The target is a Collinsella protein of the AbiEii/AbiGii nucleotidyl transferase toxin family. The site is an acidic loop and the helices around it.

Target sequence: MARSAVEGLQEFQQHMQEAAGSYALIGGTACDILLAEAGLSFRATHDFDVVIVAGDRLPQTAEAIWTLVRDGGYRCGWGEGKGSCFYRFTEPKRPGYPHMIELFAKCPDFLKGREGIDVAPIHVDENISSLSAILLDDAYYSLFLQGIRTVGGVSVLGTEYIVPFKAKAYLDLKARREAGENVDSRKVKKHKRDALRLAQLLGESEGVDLRGELKDDMLAFVKDCEVGDVNLKQIGVAGATMVQLLETMKATYGLIG

The binder is a nanobody, numbered sequentially rather than by an antibody scheme.

Starting sequence: EVQLVESGGGLVQPGGSLRLSCAASGFSIGSNASIGWVRRAPGKGEELVARINPSRGTTSYADSVKGRFTISADISKNTAYLQMNSLRVEDTAVYYCAKIYVFRLLKTFSVEYWGQGTLVTVSS

Co-folded model of the target and the binder:
């Protein structure tokens, strides 16, 4: 049995059964689920970061989420980016529900106008705007669609697919900080650490041949890691060196050639 | 949905041979999938005895079975096979076909989908 102990996972899974394959968890909860498959622990995490798949099944997905939000008694927040919608559900009134759900949708606001929801505006920070920009990129969205898998009855973005997203988020936020934007360096480094922790999980015979900008971004990430001084033991990577992690990424993503 | 159905287990004498089959449905074993045989013996944990990725043509074996067991696949039949030769009493176990994920750096594996298992008993 997977050893993920994330609060609310069982209730989330039950509500989202009808939406299987039409969403994927990303972020800390997805990392925890994936690391637990390998018998590894992750940091305490309470947030469910969810990306919704656009398409014919959107109404069923919307209904599943609406039912979850209503049954849990969440406080609802909403924000809009360029071509995307962001929701944040907090403060559930019922025990056993996810503490917070952050939901990204590429399509028009599918929860807007639903009866019984008071939706307040949300501040859209640099992490949210970076994730939104990445998911609006056709190459990254196509990669996302390829990577949806089921673990323990829950749809998650698989390891080979999360790593490029974390790498891109790191590079984007690092560049924005270097250009003078007010970006918390701890949040930037978290993406790099998560990518390196997940690199331990890359499969021996699994591969995703990255091309174009996807390949360029992963090469830039690998280069950044070669010159950095990340303490792997301190971030929970005890059984590998940086050289081993980077060679594994190169092999997985077709970067050596 | 995804199903893995094993067959071919049974009782065999030491030195004998057995061939296990694993019929897959709900996915193609030719679509970059890793199929393995995991065995559980009394008093021992799980052991990945053999693994194949049919589309890449790669295989690997546990040291305990190298040279005696051969894993193979027929993509057109969506079926994987384990040929077990020179069987020993220590090979007695329930053998599970599994759709597996084998890590490059970790000395373990995870199982995405399990078969029901087939018992192999090696005894005189």
């Amino acid at each position: 049995m997977a050893r993920s102990a994330v609060e609310g996972l069982q209730e989330f899974q039950q509500h989202m059964q009808e939406a299987a394959g039409s969403y994927a968890l990303i972020g800390g909860t997805a990392c925890d689920i994936l690391l637990a498959e390998a018998g590894l622990s992750f940091r305490a995490t309470h947030d469910f970061d969810v990306v919704i798949v656009a398409g014919d099944r959107l109404p069923q997905t919307a209904e599943a989420i609406w039912t979850l939000v209503r049954d849990g008694g969440y406080r609802c927040g909403w924000g809009e980016g360029k071509g995307s919608c962001f929701y944040r559900f907090t403060e559930p009134k019922r025990p056993g529900y996810p503490h917070m759900i952050e939901l990204f949708a590429k399509c028009p606001d599918f929860l807007k106008g639903r009866e019984g929801i008071d939706v307040a505006p949300i501040h859209v920070d640099e992490n949210i705007s970076s994730l939104s920009a990445i998911l609006l990129d056709d190459a990254y969205y196509s990669l996302f669609l390829q990577g949806i898998r089921t673990v323990g009855g829950v749809s998650v973005l698989g390891t080979e697919y999360i790593v490029p997203f974390k790498a891109k988020a790191y590079l984007d936020l690092k560049a924005r900080r270097e250009a003078g934007e007010n970006v918390d360096s701890r949040k930037v480094k978290k993406h790099k650490r998560d990518a390196l922790r997940l690199a331990q999980l890359l499969g021996e015979s699994e591969g995703v041949d990255l091309r174009g900008e996807l390949k360029d971004d992963m090469l830039a990430f690998v280069k950044d890691c070669e010159v950095g001084d990340v303490n792997l033991k301190q971030i929970g990577v005890a059984g590998a060196t940086m050289v081993q992690l980077l060679e594994t990424m190169k092999a997985t993503y077709g970067l050596i050639g | 949905e995804v199903q893995l159905v094993e067959s071919g287990g049974g009782l065999v004498q030491p030195g004998g041979s057995l061939r296990l089959s694993c019929a897959a449905s709900g996915f193609s074993i030719g679509s970059n999938a890793s199929i393995g045989w995991v065995r559980r013996a009394p008093g021992k944990g799980e052991e990945l005895v053999a693994r194949i990725n049919p589309s890449r043509g790669t295989t690997s074996y546990a040291d305990s079975v190298k040279g005696r067991f051969t894993i193979s696949a027929d993509i057109s039949k969506n079926t994987a096979y384990l040929q077990m030769n020179s069987l020993r009493v220590e090979d007695t176990a329930v053998y599970y076909c599994a759709k597996i994920y084998v890590f490059r750096l970790l000395k373990t594996f995870s199982v995405e989908y399990w078969g029901q298992g087939t018992l192999v008993t090696v005894s005189s």

All structures and binding effects here are computed, and however reasonable they seem, none has been measured. Each round alters the parent sequence, meaning the best design so far, and is compared with it.

## Round 1: position 112

Q: What does alanine in place of Glu112 in CDR3 do?

A: Predicted affinity is lower. Glu112 only grazes target Arg149 and the variant cannot be placed reliably, so contacts leave the loss unexplained. Glutamate stays.

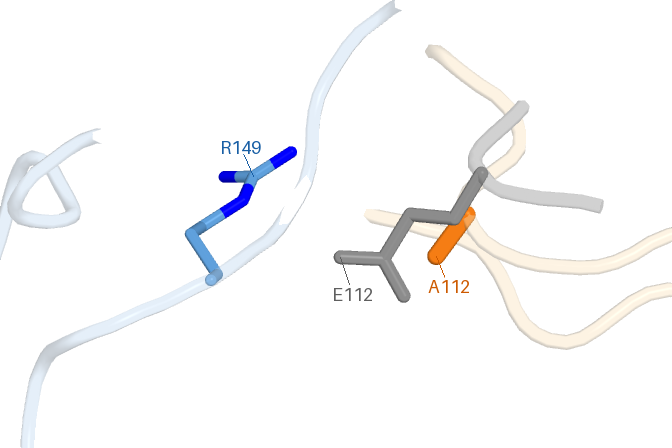
Alanine (orange) in place of Glu112 (gray), with target Arg149 (blue). Here and below, any dashes link polar atoms that lie close in one sampled model; the discussion ignores those that don't recur across predictions.

## Round 2: position 101

Q: How does phenylalanine in place of Tyr101 in CDR3 fare?

A: It lowers predicted affinity and is dropped. Tyr101 hydrogen-bonds to target Glu160 and the backbone of Leu201 and Gly203. Losing the hydroxyl probably disrupts this network, though the variant's pose is uncertain.

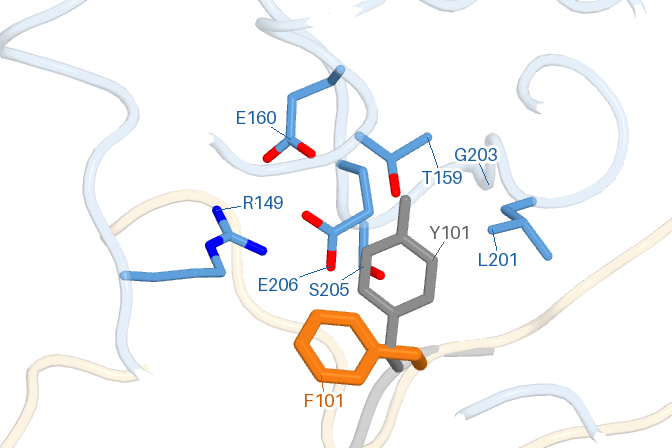
Phenylalanine in place of Tyr101, with target Glu160, Leu201 and Gly203.

## Round 3: position 104

Q: What about leucine in place of Arg104 in CDR3?

A: Predicted affinity is lower, so arginine stays. Arg104 lies against target Leu202, Gly203, Glu204 and Thr248, pairing backbones with Leu202. Leucine yields no dependable pose; it may suit these acidic surroundings less than a positive charge does.

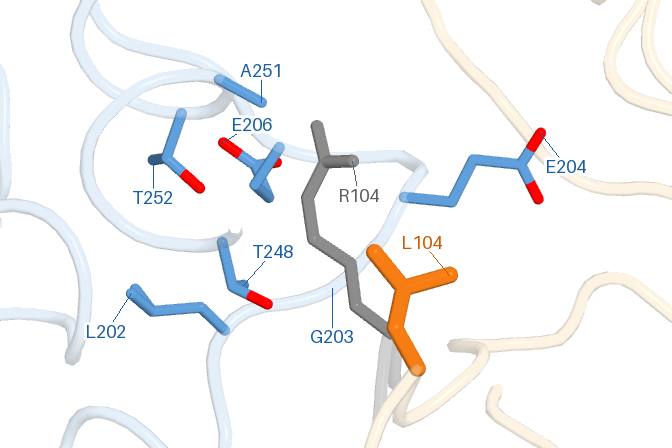
Leucine in place of Arg104, with target Leu202, Glu204 and Thr248.

## Round 4: position 33

Q: What follows from isoleucine in place of Ala33 in CDR1?

A: Predicted affinity is higher, and Ile33 joins the parent sequence. Alanine has no lasting contact, and isoleucine merely brushes target Glu206. However, binder Asn32 gains contacts with target Glu206 and Gly207, and binder Ser34 a hydrogen bond to Glu206, suggesting that the added bulk repositions CDR1.

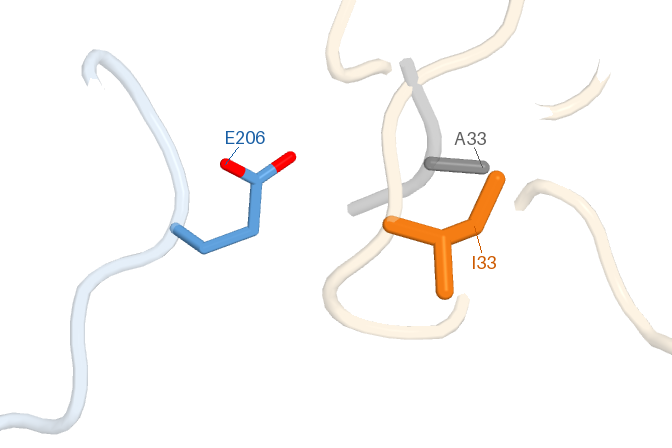
Isoleucine in place of Ala33, with target Glu206.

## Round 5: position 34

Q: What does tyrosine in place of Ser34 in CDR1 do?

A: Predicted affinity is about the same, so serine stays. Serine hydrogen-bonds to target Ser205 and Glu206, whereas tyrosine bonds to Glu204 and rests on Ser205. The exchange appears roughly even.

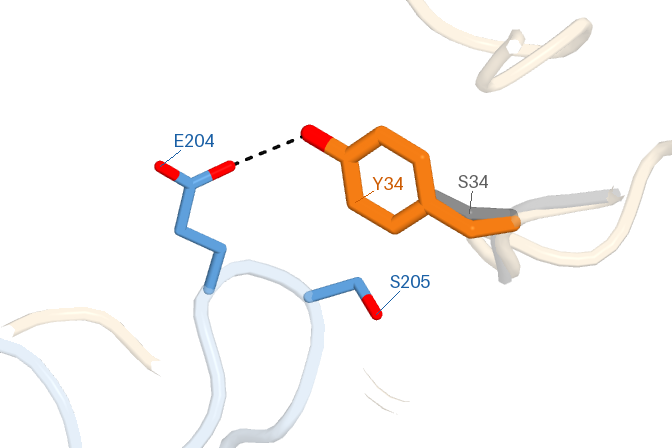
Tyrosine in place of Ser34, with target Glu204 and Ser205 and the old binder overlaid on the new pose.

## Round 6: position 32

Q: How does tyrosine in place of Asn32 in CDR1 fare?

A: Predicted affinity is far lower, and the replacement is discarded. Asn32 sits against target Glu206 and hydrogen-bonds to the Gly207 backbone. A large ring may not fit there, though no reliable pose confirms this.

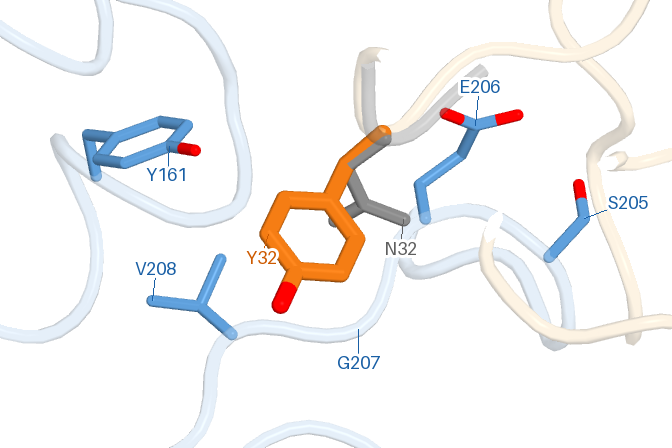
Tyrosine in place of Asn32, with target Ser205, Glu206 and Gly207.

## Round 7: positions 34 and 103

Q: What happens with tyrosine in place of both Ser34 in CDR1 and Phe103 in CDR3?

A: The pair gives higher predicted affinity, and both are kept. Tyr34 repeats its round 5 contacts, while Tyr103 lies against target Ala38 and Leu201, as phenylalanine does. Since Tyr34 alone is neutral, the gain seems to need Tyr103, although its contacts do not show why.

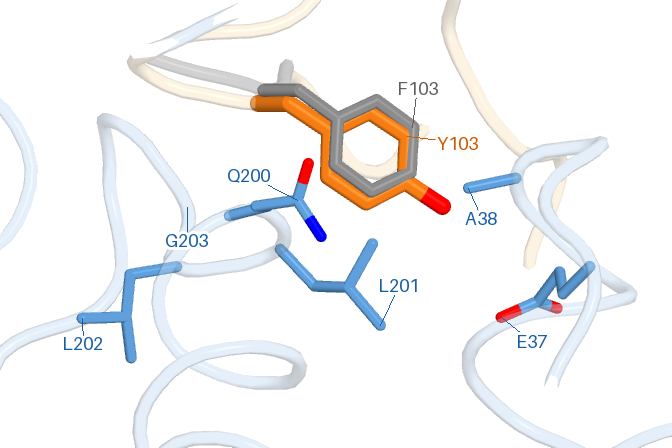
Tyrosine in place of Phe103, with target Ala38 and Leu201.

## Round 8: position 104

Q: What about asparagine in place of Arg104?

A: Much lower predicted affinity results, so arginine stays. Asparagine scarcely reaches the target loop, losing arginine's hydrogen bonds and its contact with target Thr248. Binder Tyr101 also loses its bonds to the target backbone, so the short side chain may loosen neighbouring contacts too.

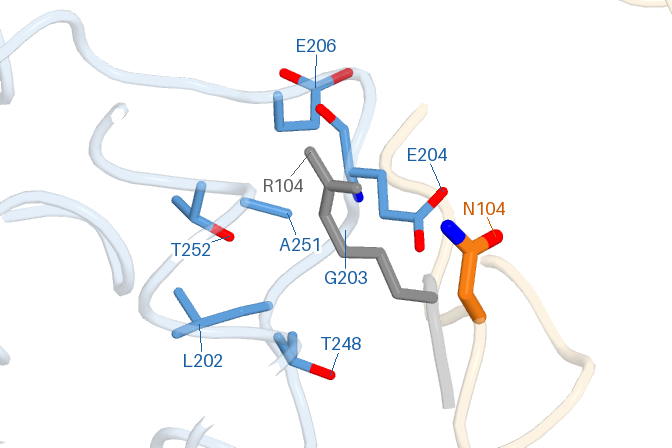
Asparagine in place of Arg104, with target Leu202, Gly203, Glu204 and Thr248.

## Round 9: position 110

Q: What does arginine in place of Ser110 in CDR3 do?

A: Predicted affinity is higher, and Arg110 enters the parent sequence. Serine hydrogen-bonds to the backbone of target Glu37; arginine lies along that helix residue and forms a salt bridge with it. This attraction apparently outweighs the like charge of nearby target Arg149.

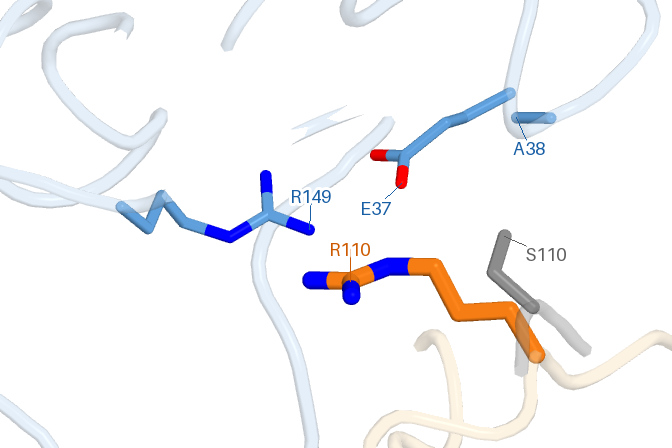
Arginine in place of Ser110, with target Glu37 and Arg149.

## Round 10: position 108

Q: What follows from lysine in place of Thr108 in CDR3?

A: Predicted affinity hardly moves, and threonine stays. Lysine adds a hydrogen bond to the backbone of target Ala38, where threonine has no persistent contact. Restraining a flexible side chain may cost what the bond gains.

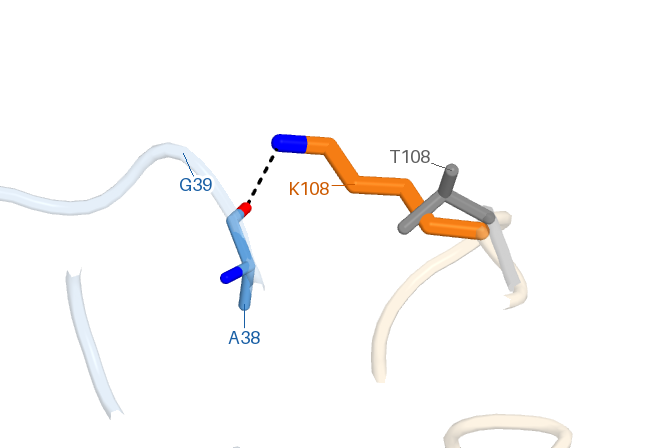
Lysine in place of Thr108, with target Ala38 and Gly39.

## Round 11: position 109

Q: How does tyrosine in place of Phe109 in CDR3 fare?

A: Predicted affinity is essentially unchanged. Neither ring holds a contact with the target, so the hydroxyl presumably has little to offer. Phenylalanine stays.

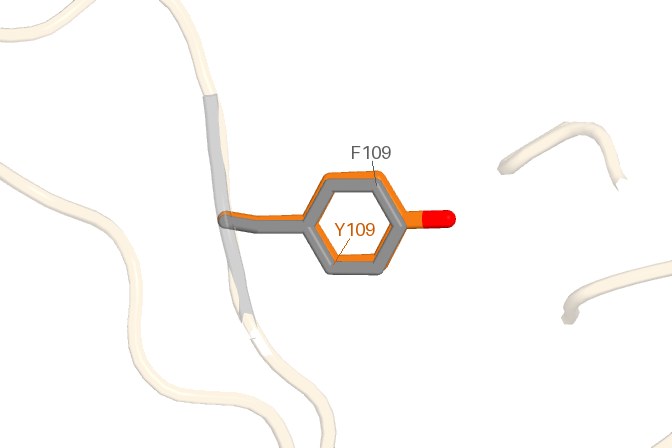
Tyrosine in place of Phe109, with no target residue near enough to draw.

## Round 12: position 34

Q: What happens with serine back in place of Tyr34?

A: Predicted affinity is similar, so tyrosine remains. Both residues hydrogen-bond to target Glu204. Binder Ser31 gains contacts with target Glu206 while binder Tyr101 loses those with target Glu160, changes that may offset each other.

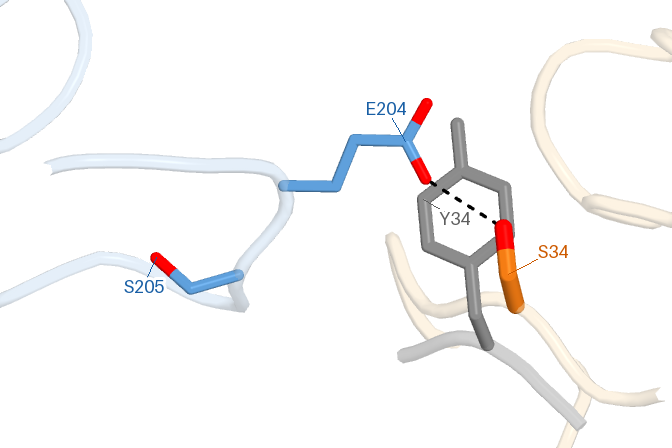
Serine in place of Tyr34, with target Glu204 and Ser205.

## Round 13: position 110

Q: What about threonine in place of Arg110?

A: It lowers predicted affinity and is dropped. Threonine still touches target Glu37 but cannot form the salt bridge, supporting the inference that charge matters here.

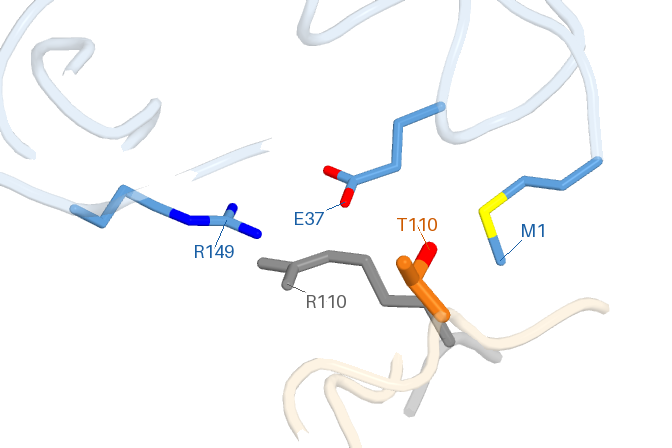
Threonine in place of Arg110, with target Glu37 and Arg149.

## Round 14: position 104

Q: What does tyrosine in place of Arg104 do?

A: Predicted affinity is lower, and arginine stays. Tyrosine keeps the backbone bond to target Leu202 and spreads onto Gly203 and Ala251, but binder Asn32, Tyr101 and Val102 lose contacts. Broader packing seems a poor substitute for a flexible, positive side chain.

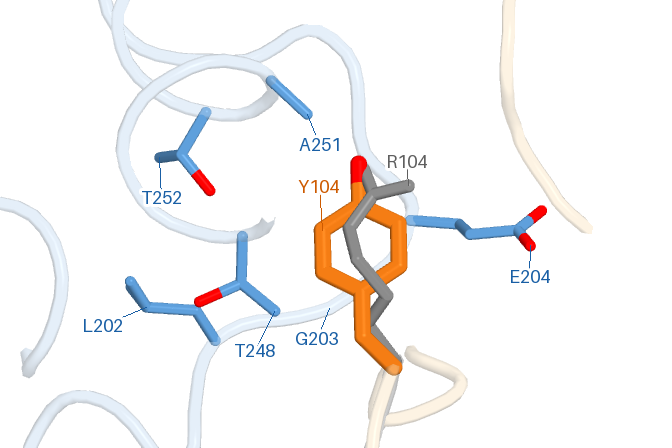
Tyrosine in place of Arg104, with target Leu202, Glu204, Thr248 and Ala251.

## Round 15: positions 34 and 104

Q: How do arginine in place of Tyr34 and phenylalanine in place of Arg104 fare together?

A: Predicted affinity is lower, and neither is kept. Arg34 exchanges tyrosine's hydrogen bond with target Glu204 for a salt bridge, and Phe104 sits much as Tyr104 does. Earlier rounds make losing Arg104 a plausible cause, but neither replacement is tested alone.

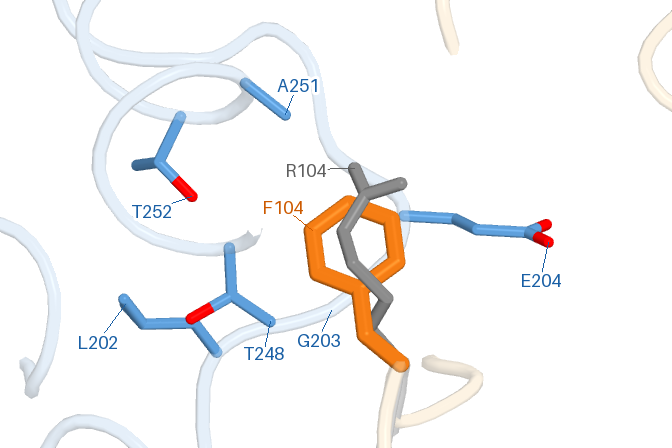
Phenylalanine in place of Arg104, with target Glu204, Thr248 and Ala251.

## Round 16: positions 31 and 103

Q: What about asparagine in place of Ser31 in CDR1, with leucine in place of Tyr103?

A: The pair has far lower predicted affinity and is discarded. Asn31 skims target Glu206, where serine has no stable contact. Leu103 still meets target Leu201 but loses Ala38, and binder Arg110 stops packing against target Glu37. The ring may help span this gap, though the two replacements' effects cannot be separated.

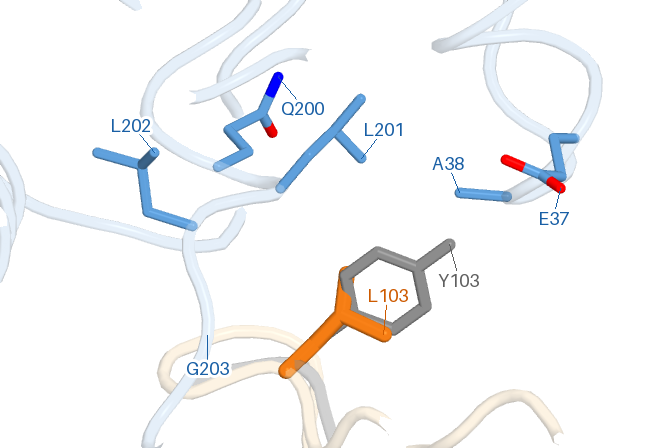
Leucine in place of Tyr103, with target Glu37, Ala38 and Leu201.

## What the predictions favor

The best design comes from round 9 and carries Ile33, Tyr34, Tyr103 and Arg110. Its predicted affinity is far higher than the starting design's, and its interface is modelled with moderate confidence.

Final sequence: EVQLVESGGGLVQPGGSLRLSCAASGFSIGSNIYIGWVRRAPGKGEELVARINPSRGTTSYADSVKGRFTISADISKNTAYLQMNSLRVEDTAVYYCAKIYVYRLLKTFRVEYWGQGTLVTVSS

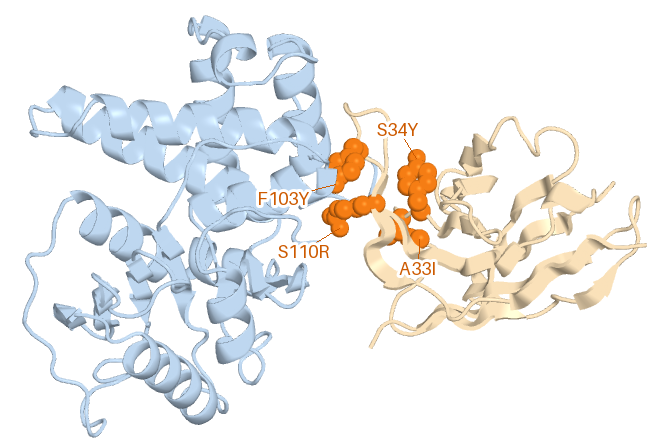
The final complex, with the target pale blue, the binder pale orange and the replaced side chains as orange spheres.

CDR3 carries most of the modelled interface. Binder Val102 and Arg104 pair backbones with the target loop, while binder Leu105 and Leu106, never varied here, meet target Leu245 and Leu40 respectively. The predictions favor a hydrogen-bonding tyrosine at 101, tyrosine at 103 across target Ala38 and Leu201, and long, positive arginines at 104 and 110, near target Glu204 and Glu37. In CDR1 they favor a compact, polar asparagine at 32 and isoleucine over alanine at 33, while 34 accepts serine or tyrosine.

They argue against a bulky ring at 32, removing the hydroxyl at 101, uncharged residues at 104 or 110, and trimming Glu112 to alanine.